Researcher: What is the target?

Modeller: It is a MarR family transcriptional regulator from Phyllobacteriaceae. The site is largely helical, with hydrophobic patches bordered by charged side chains. All structures and binding effects here are predicted by computation, and none is measured.

Researcher: The target sequence is MSDDSDDPVTDFIEMMGVRFQEQNMPRIAGRLFGLILIEPGPLSFAELAERLQVSRGSVSTNARMLVDLGYIERIGKPGDRHDHYHLAPGGLASVFRKQVKRLRWADGFYRSIEARLPAHRHQSKQRLMEIATFTLKAAEALERSLAEAEELLTQAEKSDAS

The starting design, an 87-residue minibinder, is GDDDDDVRDAFRRIFDRFKFPVFLLFAFLLPHVDDEDRREFIRRFMKRFSRATRDPADIFENPDDLFDPFADLFRDFLDDLREKRRR

Co-folded model of the target and the binder:
Amino acid sequence: MSDDSDDPVTDFIEMMGVRFQEQNMPRIAGRLFGLILIEPGPLSFAELAERLQVSRGSVSTNARMLVDLGYIERIGKPGDRHDHYHLAPGGLASVFRKQVKRLRWADGFYRSIEARLPAHRHQSKQRLMEIATFTLKAAEALERSLAEAEELLTQAEKSDAS
Amino acid sequence: GDDDDDVRDAFRRIFDRFKFPVFLLFAFLLPHVDDEDRREFIRRFMKRFSRATRDPADIFENPDDLFDPFADLFRDFLDDLREKRRR
Repeated sequence: MSDDSDDPVTDFIEMMGVRFQEQNMPRIAGRLFGLILIEPGPLSFAELAERLQVSRGSVSTNARMLVDLGYIERIGKPGDRHDHYHLAPGGLASVFRKQVKRLRWADGFYRSIEARLPAHRHQSKQRLMEIATFTLKAAEALERSLAEAEELLTQAEKSDAS
Repeated sequence: GDDDDDVRDAFRRIFDRFKFPVFLLFAFLLPHVDDEDRREFIRRFMKRFSRATRDPADIFENPDDLFDPFADLFRDFLDDLREKRRR
């Protein structure tokens, strides 16, 4: 009994739901994504609905959203009644880079506002530059981290090919 | 004062936006972990993430120091993954 209460898989799924909520996305979409990530094999609507304790309609709606956003992709042939889902190859990196791009845009936005404020607005101008610098550093750290991850995965593959 | 509270709120808002791509980066790496090791990798990530995302109010006095813990988090995670792939 106590082993189920300490299940890191369940904790991860629920935390992914929280992360989606913070992005103004449905919590169910985040939980669905987390489940698909943990269970890398293709999963059906019925399996997903049972594991998440939600309706199949809810799974259908949120899976479509995740497909449209590039988090997951549907596996199946046209006309196949039993669609399955897995992570979209390369889609996560694309989604990640969109988040970095948003941060870089915000950095530029804060700096443009700072430049338009009158010089005597010292505290406001300083605050905007602090926020902009923080935002830029966040974007650069994330870009660096993704590049390191991609290099690691690529080096493991290329060492056998050369 | 009020300026400190406004700055803290702004940093909290950006920090919350930063947390999402941190989770996406972990999600990008997790499928490359062997099935038998996955639960332990998740546990380690969740513990380190919780530590690195402690109360932002304490962090915002030194905003430049905020990202070193995240850089360390991902460097350590990548090192752990690299070691496990050597097996």

How do they meet?

Modeller: The binder's first helix supplies most of the hydrophobic contacts, against target residues including Phe12, Phe96 and Leu142. Its second helix lies by the target's N-terminal helix, and its third runs along the C-terminal one. This design is our initial reference, and all mutations are in the binder.

Researcher: What do Ala10Ser and Arg38Leu do?

Modeller: They are predicted to be very harmful, leaving no reliable binding mode. In the reference, Ala10 grazes target Ile131, while Arg38 in the second helix hydrogen-bonds to the backbone of target Ile38 and rests on Pro40. Leucine's side chain cannot make that bond, which may contribute.

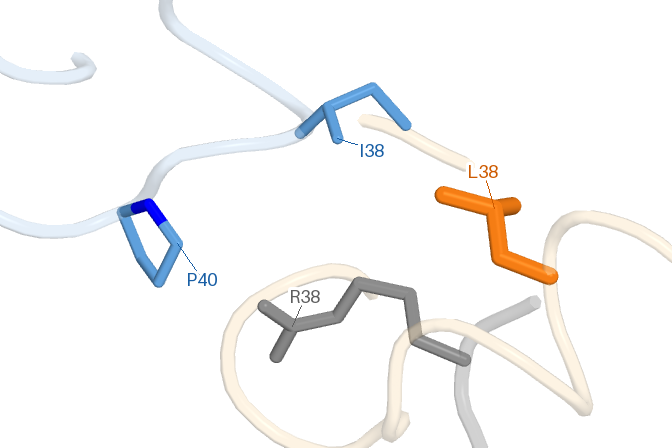
Arg38Leu overlaid on the reference pose near target Ile38 and Pro40, with the old side chain gray, the new one orange and target residues blue. Dashes in these pictures mark polar contacts in a single prediction; a bond that most other predictions lack is treated as absent in the text.

Researcher: And Ala10Met with Lys19Gln?

Modeller: This pair is predicted to impair binding. Met10 packs against target Ile131, but Gln19, also in the first helix, trades a salt bridge with target Glu22 for a hydrogen bond to target Arg19. The bridge may be worth more, despite lysine's proximity to that arginine.

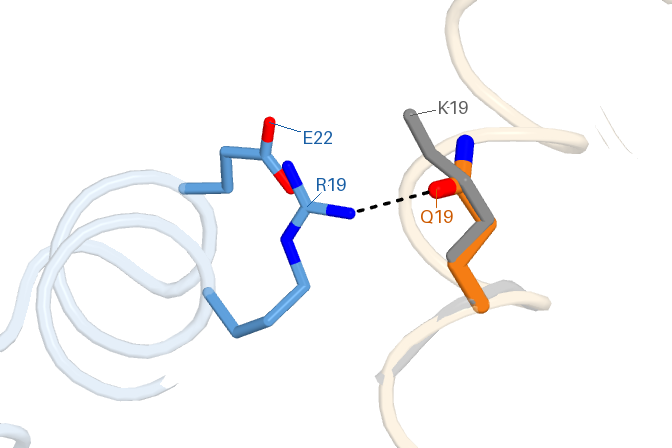
Lys19Gln beside target Arg19 and Glu22.

Researcher: What about Val7Leu and Ala71Glu?

Modeller: Together they are predicted to improve binding, and both enter the reference. Position 7 moves its contact from target Arg127 to Ile131, a hydrophobic partner suited to leucine. In the third helix, where alanine had no lasting contact, Glu71 lies against target Ala141 and forms a salt bridge with Arg144. Either could account for the gain.

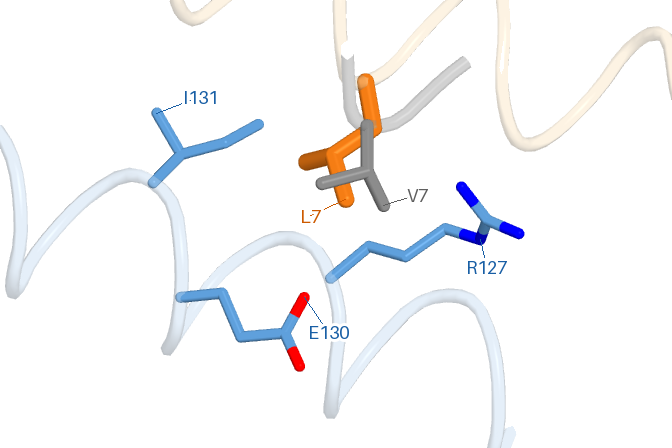
Val7Leu with target Arg127, Glu130 and Ile131.

Researcher: How do Met46Asn and Phe60Leu fare?

Modeller: The prediction is that they are harmful. Met46 in the second helix covers target Asp11, Phe12 and Met15. Asparagine keeps only Met15, adding a hydrogen bond to the backbone of target Pro8, and loop residue 60 newly touches target Glu130. These additions may not repay the lost hydrophobic cover.

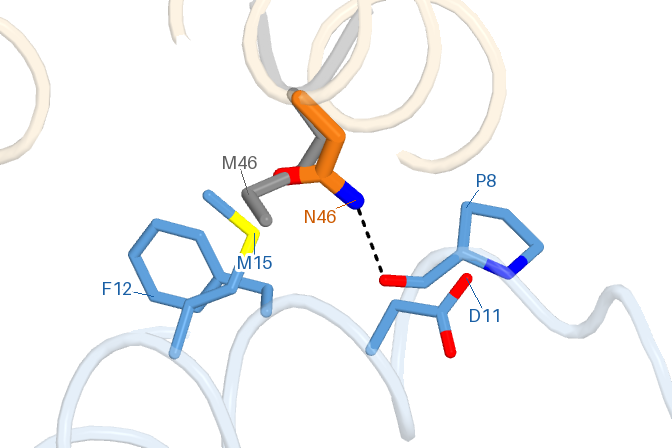
Met46Asn among target Pro8, Asp11, Phe12 and Met15.

Researcher: What happens with Phe20Tyr and Leu81Ile?

Modeller: They are predicted to be harmless but no better, so the reference stays. Binder Tyr20 still meets target Phe20, Gln23 and Gln99, and hydrogen-bonds to Tyr71, but loses target Arg19 and Met25. Those changes may cancel. Ile81 touches target Leu152 just as leucine does.

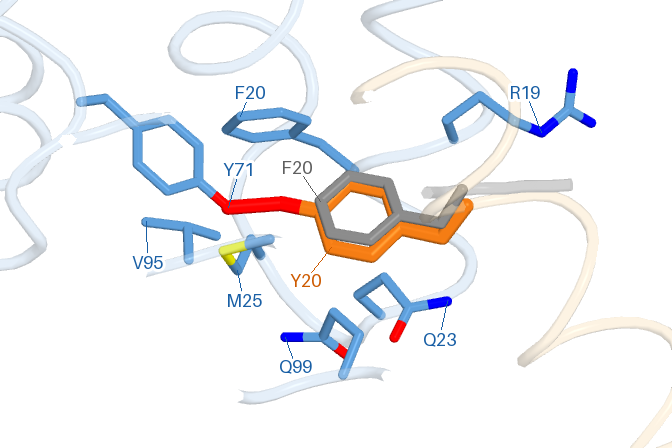
Phe20Tyr with target residues including Phe20, Gln23, Tyr71 and Gln99.

Researcher: And His32Leu with Ser50Asp?

Modeller: Binding is predicted to be impaired. Leu32, late in the first helix, keeps histidine's contact with target Leu153 and adds Leu152. Neither residue at position 50 holds a contact with the target. These local contacts do not explain the decline.

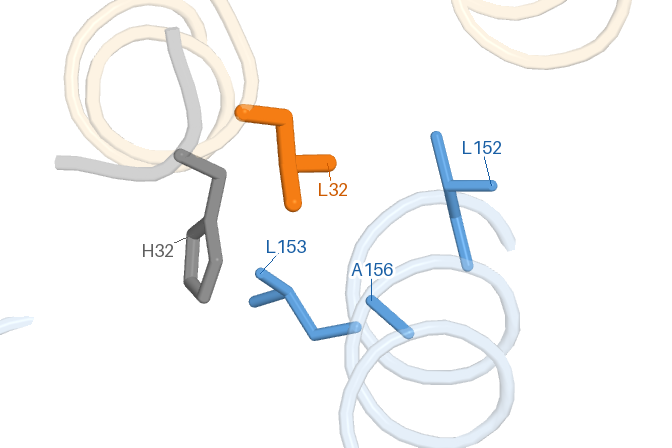
His32Leu near target Leu152, Leu153 and Ala156.

Researcher: What comes of Leu30Ile and Glu71Gly?

Modeller: This trial is predicted to be harmful. Position 30 switches from target Leu37 to Phe12 and Ile38. Glycine gives up the contact with target Ala141 and the bridge to Arg144, and its flexibility may also weaken the third helix.

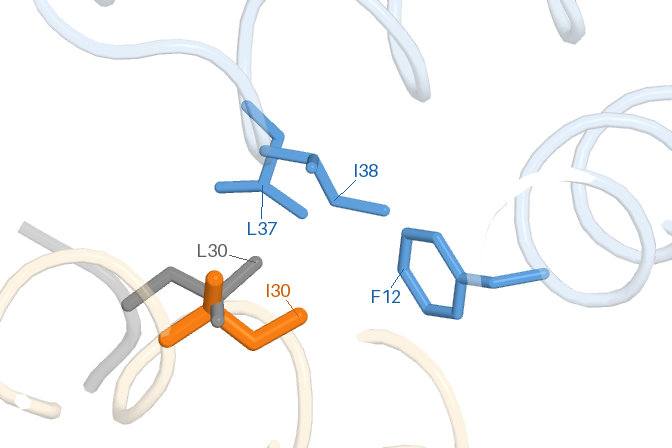
Leu30Ile among target Phe12, Leu37 and Ile38.

Researcher: How about Asp16Met and Glu71Trp?

Modeller: They are predicted to impair binding severely, and no dependable pose emerges. Methionine removes a negative charge that sits beside target Glu22, while tryptophan puts a bulky, uncharged ring in place of the partner for target Arg144. Their effects cannot be separated.

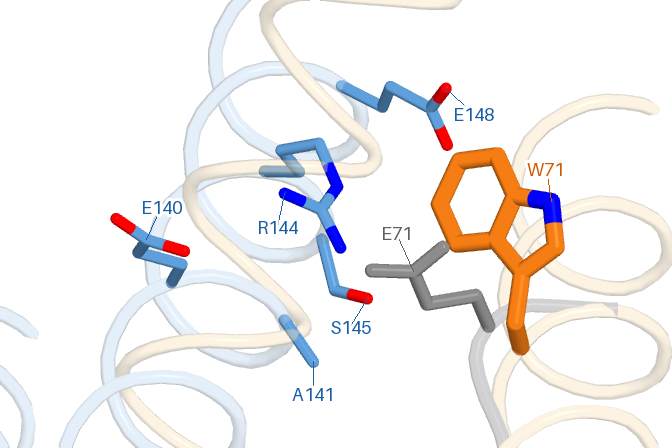
Glu71Trp overlaid on the reference pose near target Ala141, Arg144 and Glu148.

Researcher: And Phe45Gln with Phe49Leu?

Modeller: These are predicted to be very harmful. The two second-helix rings rest on target Phe12 and Arg19 respectively, and neither replacement keeps a stable contact. The binder shifts, with its Phe11 leaving target Phe134 for Ser124 and Leu128. The rings may help hold it in register.

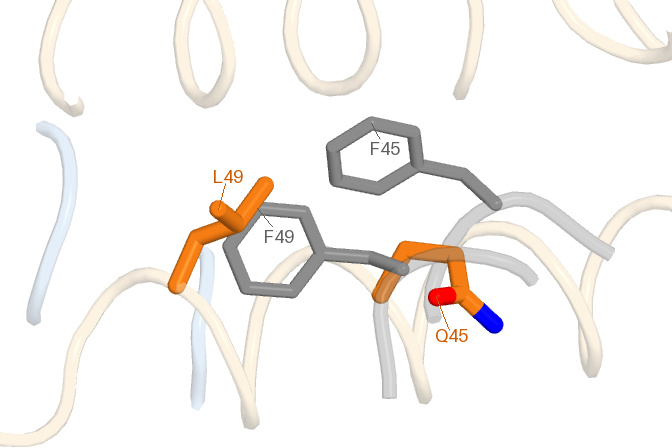
Phe45Gln and Phe49Leu, with the old binder overlaid on the new pose.

Researcher: What do Asp16Tyr and Leu25Ser do?

Modeller: They are predicted to impair binding greatly, with no trustworthy placement of the binder. In the reference, Leu25 nestles against target Phe96, Ser145 and Leu146, a mostly greasy patch that small, polar serine would probably fill poorly. Tyrosine's bulk near target Glu22 could also matter.

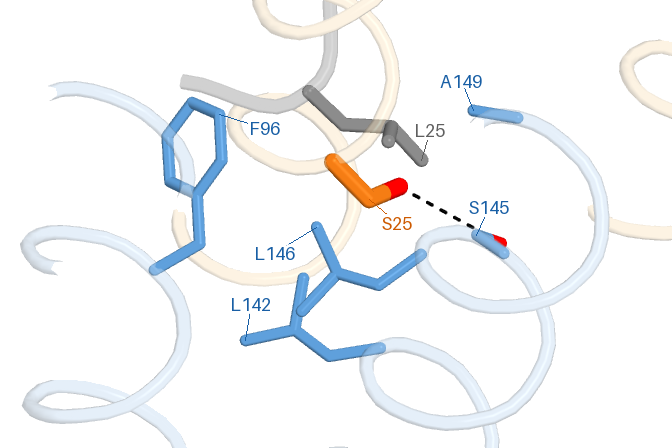
Leu25Ser with target Phe96, Leu142, Ser145, Leu146 and Ala149.

Researcher: What about Arg39Phe and Glu71Ala?

Modeller: The pair is predicted to be harmful. Phe39 keeps arginine's contact with target Val9 but loses its salt bridge to Asp7, and Ala71 loses target Ala141 and Arg144. Removing both bridges is a plausible cause.

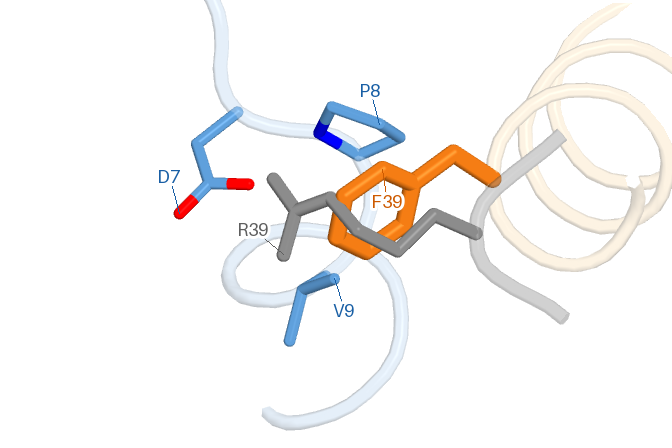
Arg39Phe beside target Asp7, Pro8 and Val9.

Researcher: And Phe11Ala with Arg38Pro?

Modeller: They are predicted to impair binding. Phe11 in the first helix lies against target Glu130, Ile131 and Phe134, whereas alanine only brushes the latter two. Pro38 loses arginine's faint contacts with target Ile38 and Pro40, and may distort the second helix.

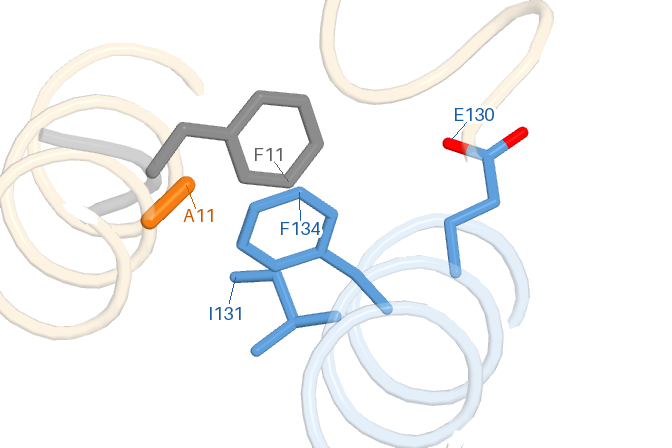
Phe11Ala facing target Glu130, Ile131 and Phe134.

Researcher: How do Ile14Met and Leu81Val fare?

Modeller: They too are predicted to be harmful. Met14 preserves isoleucine's contacts with target Phe134 and Thr135, but the shorter Val81 no longer reaches target Leu152. Since isoleucine keeps that contact and is tolerated, reach may matter at position 81.

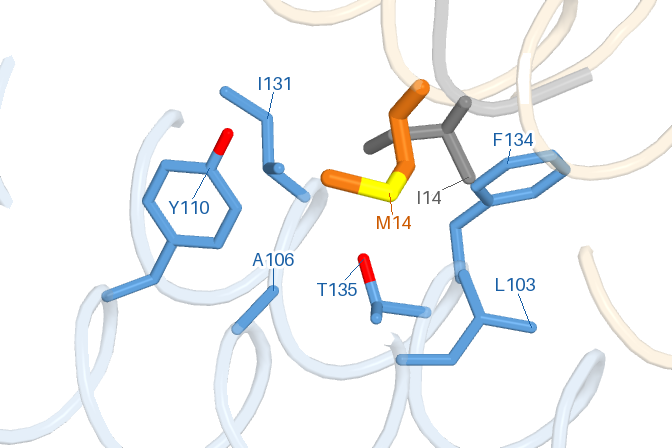
Ile14Met with target residues including Phe134 and Thr135.

Researcher: What happens with Lys19Glu and Glu71Leu?

Modeller: Binding is predicted to be badly impaired. Binder Glu19 gains a salt bridge with target Arg19, but now faces the like charge of Glu22. Leu71 only skims target Ala141 and Ser145 and cannot pair with Arg144. One new bridge apparently does not offset two lost ones.

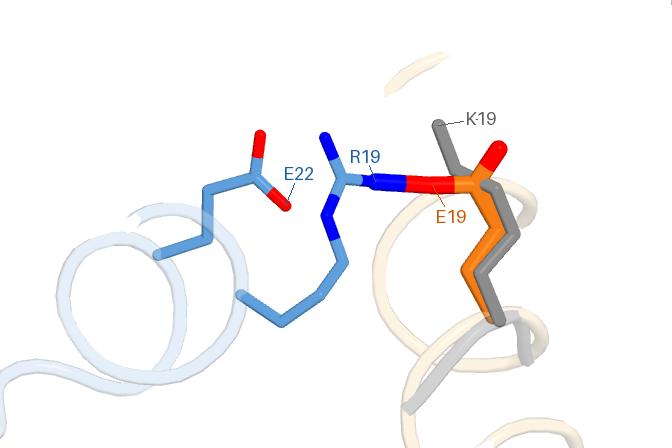
Lys19Glu beside target Arg19 and Glu22.

Researcher: And Phe11Ala with Asp16Lys?

Modeller: This combination is predicted to be very helpful, and both mutations join the reference. Lys16 lies against target Glu22 without aspartate's repulsion, though no salt bridge appears. Ala11 keeps only target Phe134, while binder Ile14 and Arg17 gain target Leu103, suggesting that the first helix settles differently. Phe11Ala also features in a harmful pair, so its effect may depend on its partner, and neither mutation can take sole credit.

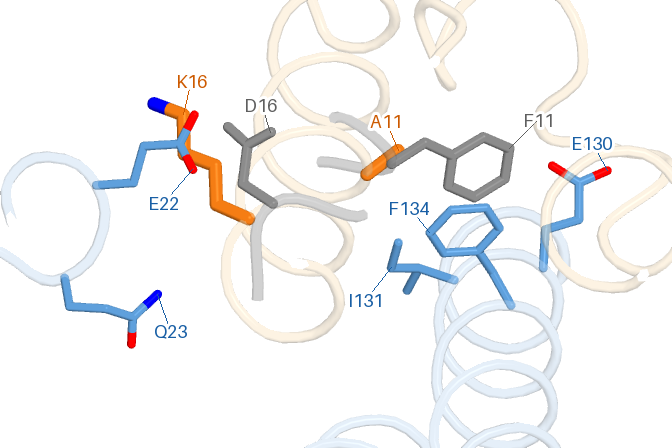
Phe11Ala and Asp16Lys with target Glu22, Gln23, Glu130, Ile131 and Phe134.

Researcher: What comes of Arg38Lys and Phe60Leu?

Modeller: They are predicted to be very harmful. Lysine keeps the charge but loses the hydrogen bond to the backbone of target Ile38. Phe60 now touches target Glu130 and Phe134, and leucine retains only Phe134. Both losses may count.

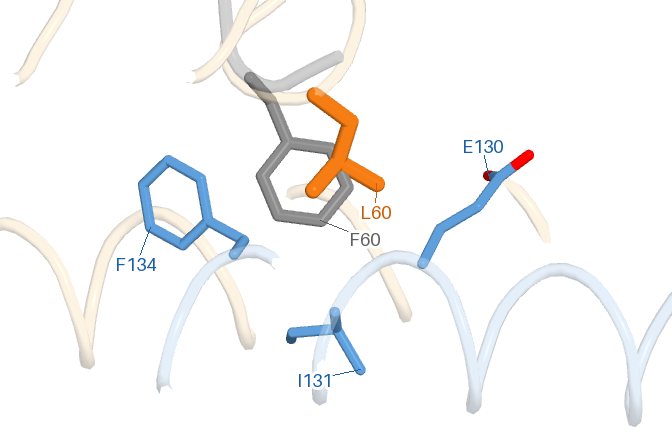
Phe60Leu near target Glu130, Ile131 and Phe134.

Researcher: How about Leu25Met and Arg39Ile?

Modeller: The pair is predicted to impair binding sharply. Met25 holds target Phe96 and Ser145 but loses Leu146, so leucine's branched shape may fit better. Ile39 exchanges the salt bridge with target Asp7 for contact with Pro8.

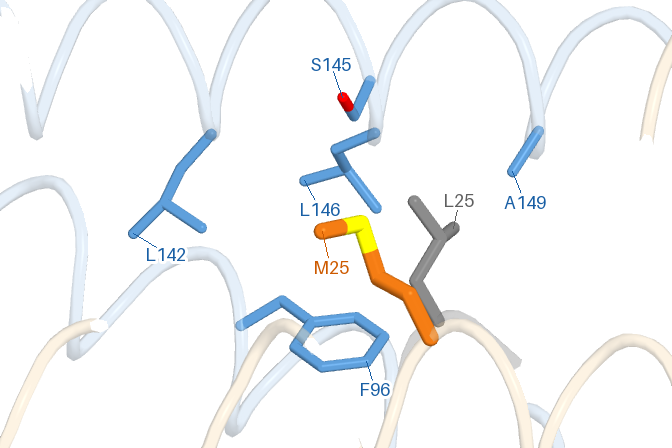
Leu25Met with target Phe96, Leu142, Ser145, Leu146 and Ala149.

Researcher: And Phe26Met with Arg43His?

Modeller: These are predicted to be highly harmful. Met26 still meets target Phe12, though without an aromatic ring, and His43 only grazes target Pro8, where arginine packs. Elsewhere, binder Ile14 loses target Leu103. The contacts only partly explain so large a drop.

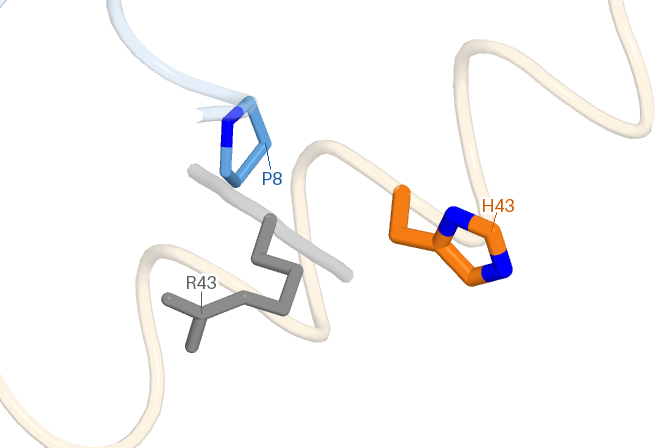
Arg43His beside target Pro8.

Researcher: Which design is best overall?

Modeller: The one carrying Val7Leu, Phe11Ala, Asp16Lys and Ala71Glu. It is predicted to bind far better than the start, with a confidently modelled interface.

Its sequence is GDDDDDLRDAARRIFKRFKFPVFLLFAFLLPHVDDEDRREFIRRFMKRFSRATRDPADIFENPDDLFDPFEDLFRDFLDDLREKRRR

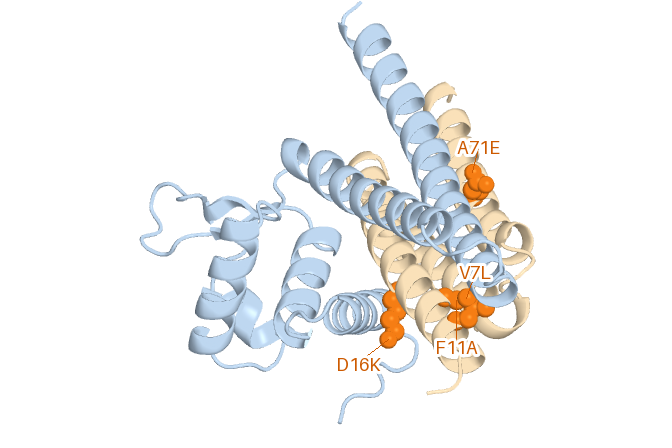
The final complex, with the target pale blue, the binder pale orange and the side chains that differ from the start as orange spheres.

Researcher: What does this target want from a binder?

Modeller: The predictions favor a hydrophobic first helix, with binder Phe18, Pro21, Leu24, Leu25 and Phe28 covering the patch around target Phe96, Leu142 and Leu146. Binder Phe23, Phe26, Phe45 and Met46 surround target Phe12, while Ile14, Phe60 and Phe67 meet target Phe134. Position 20 accepts phenylalanine or tyrosine, and 81 leucine or isoleucine. Leu7 by target Ile131 is favored alongside Glu71, and a small Ala11 alongside Lys16.

Around that core, they favor complementary charges: binder Lys16 and Lys19 near target Glu22, Arg39 against target Asp7, and Glu71 against target Arg144, with Arg38 bonding to the target backbone. They argue against acidic residues facing target Glu22, exchanging those salt bridges for hydrophobic contacts, and making positions 25, 45 or 46 polar. Because the mutations come in pairs, each single-position preference remains an inference.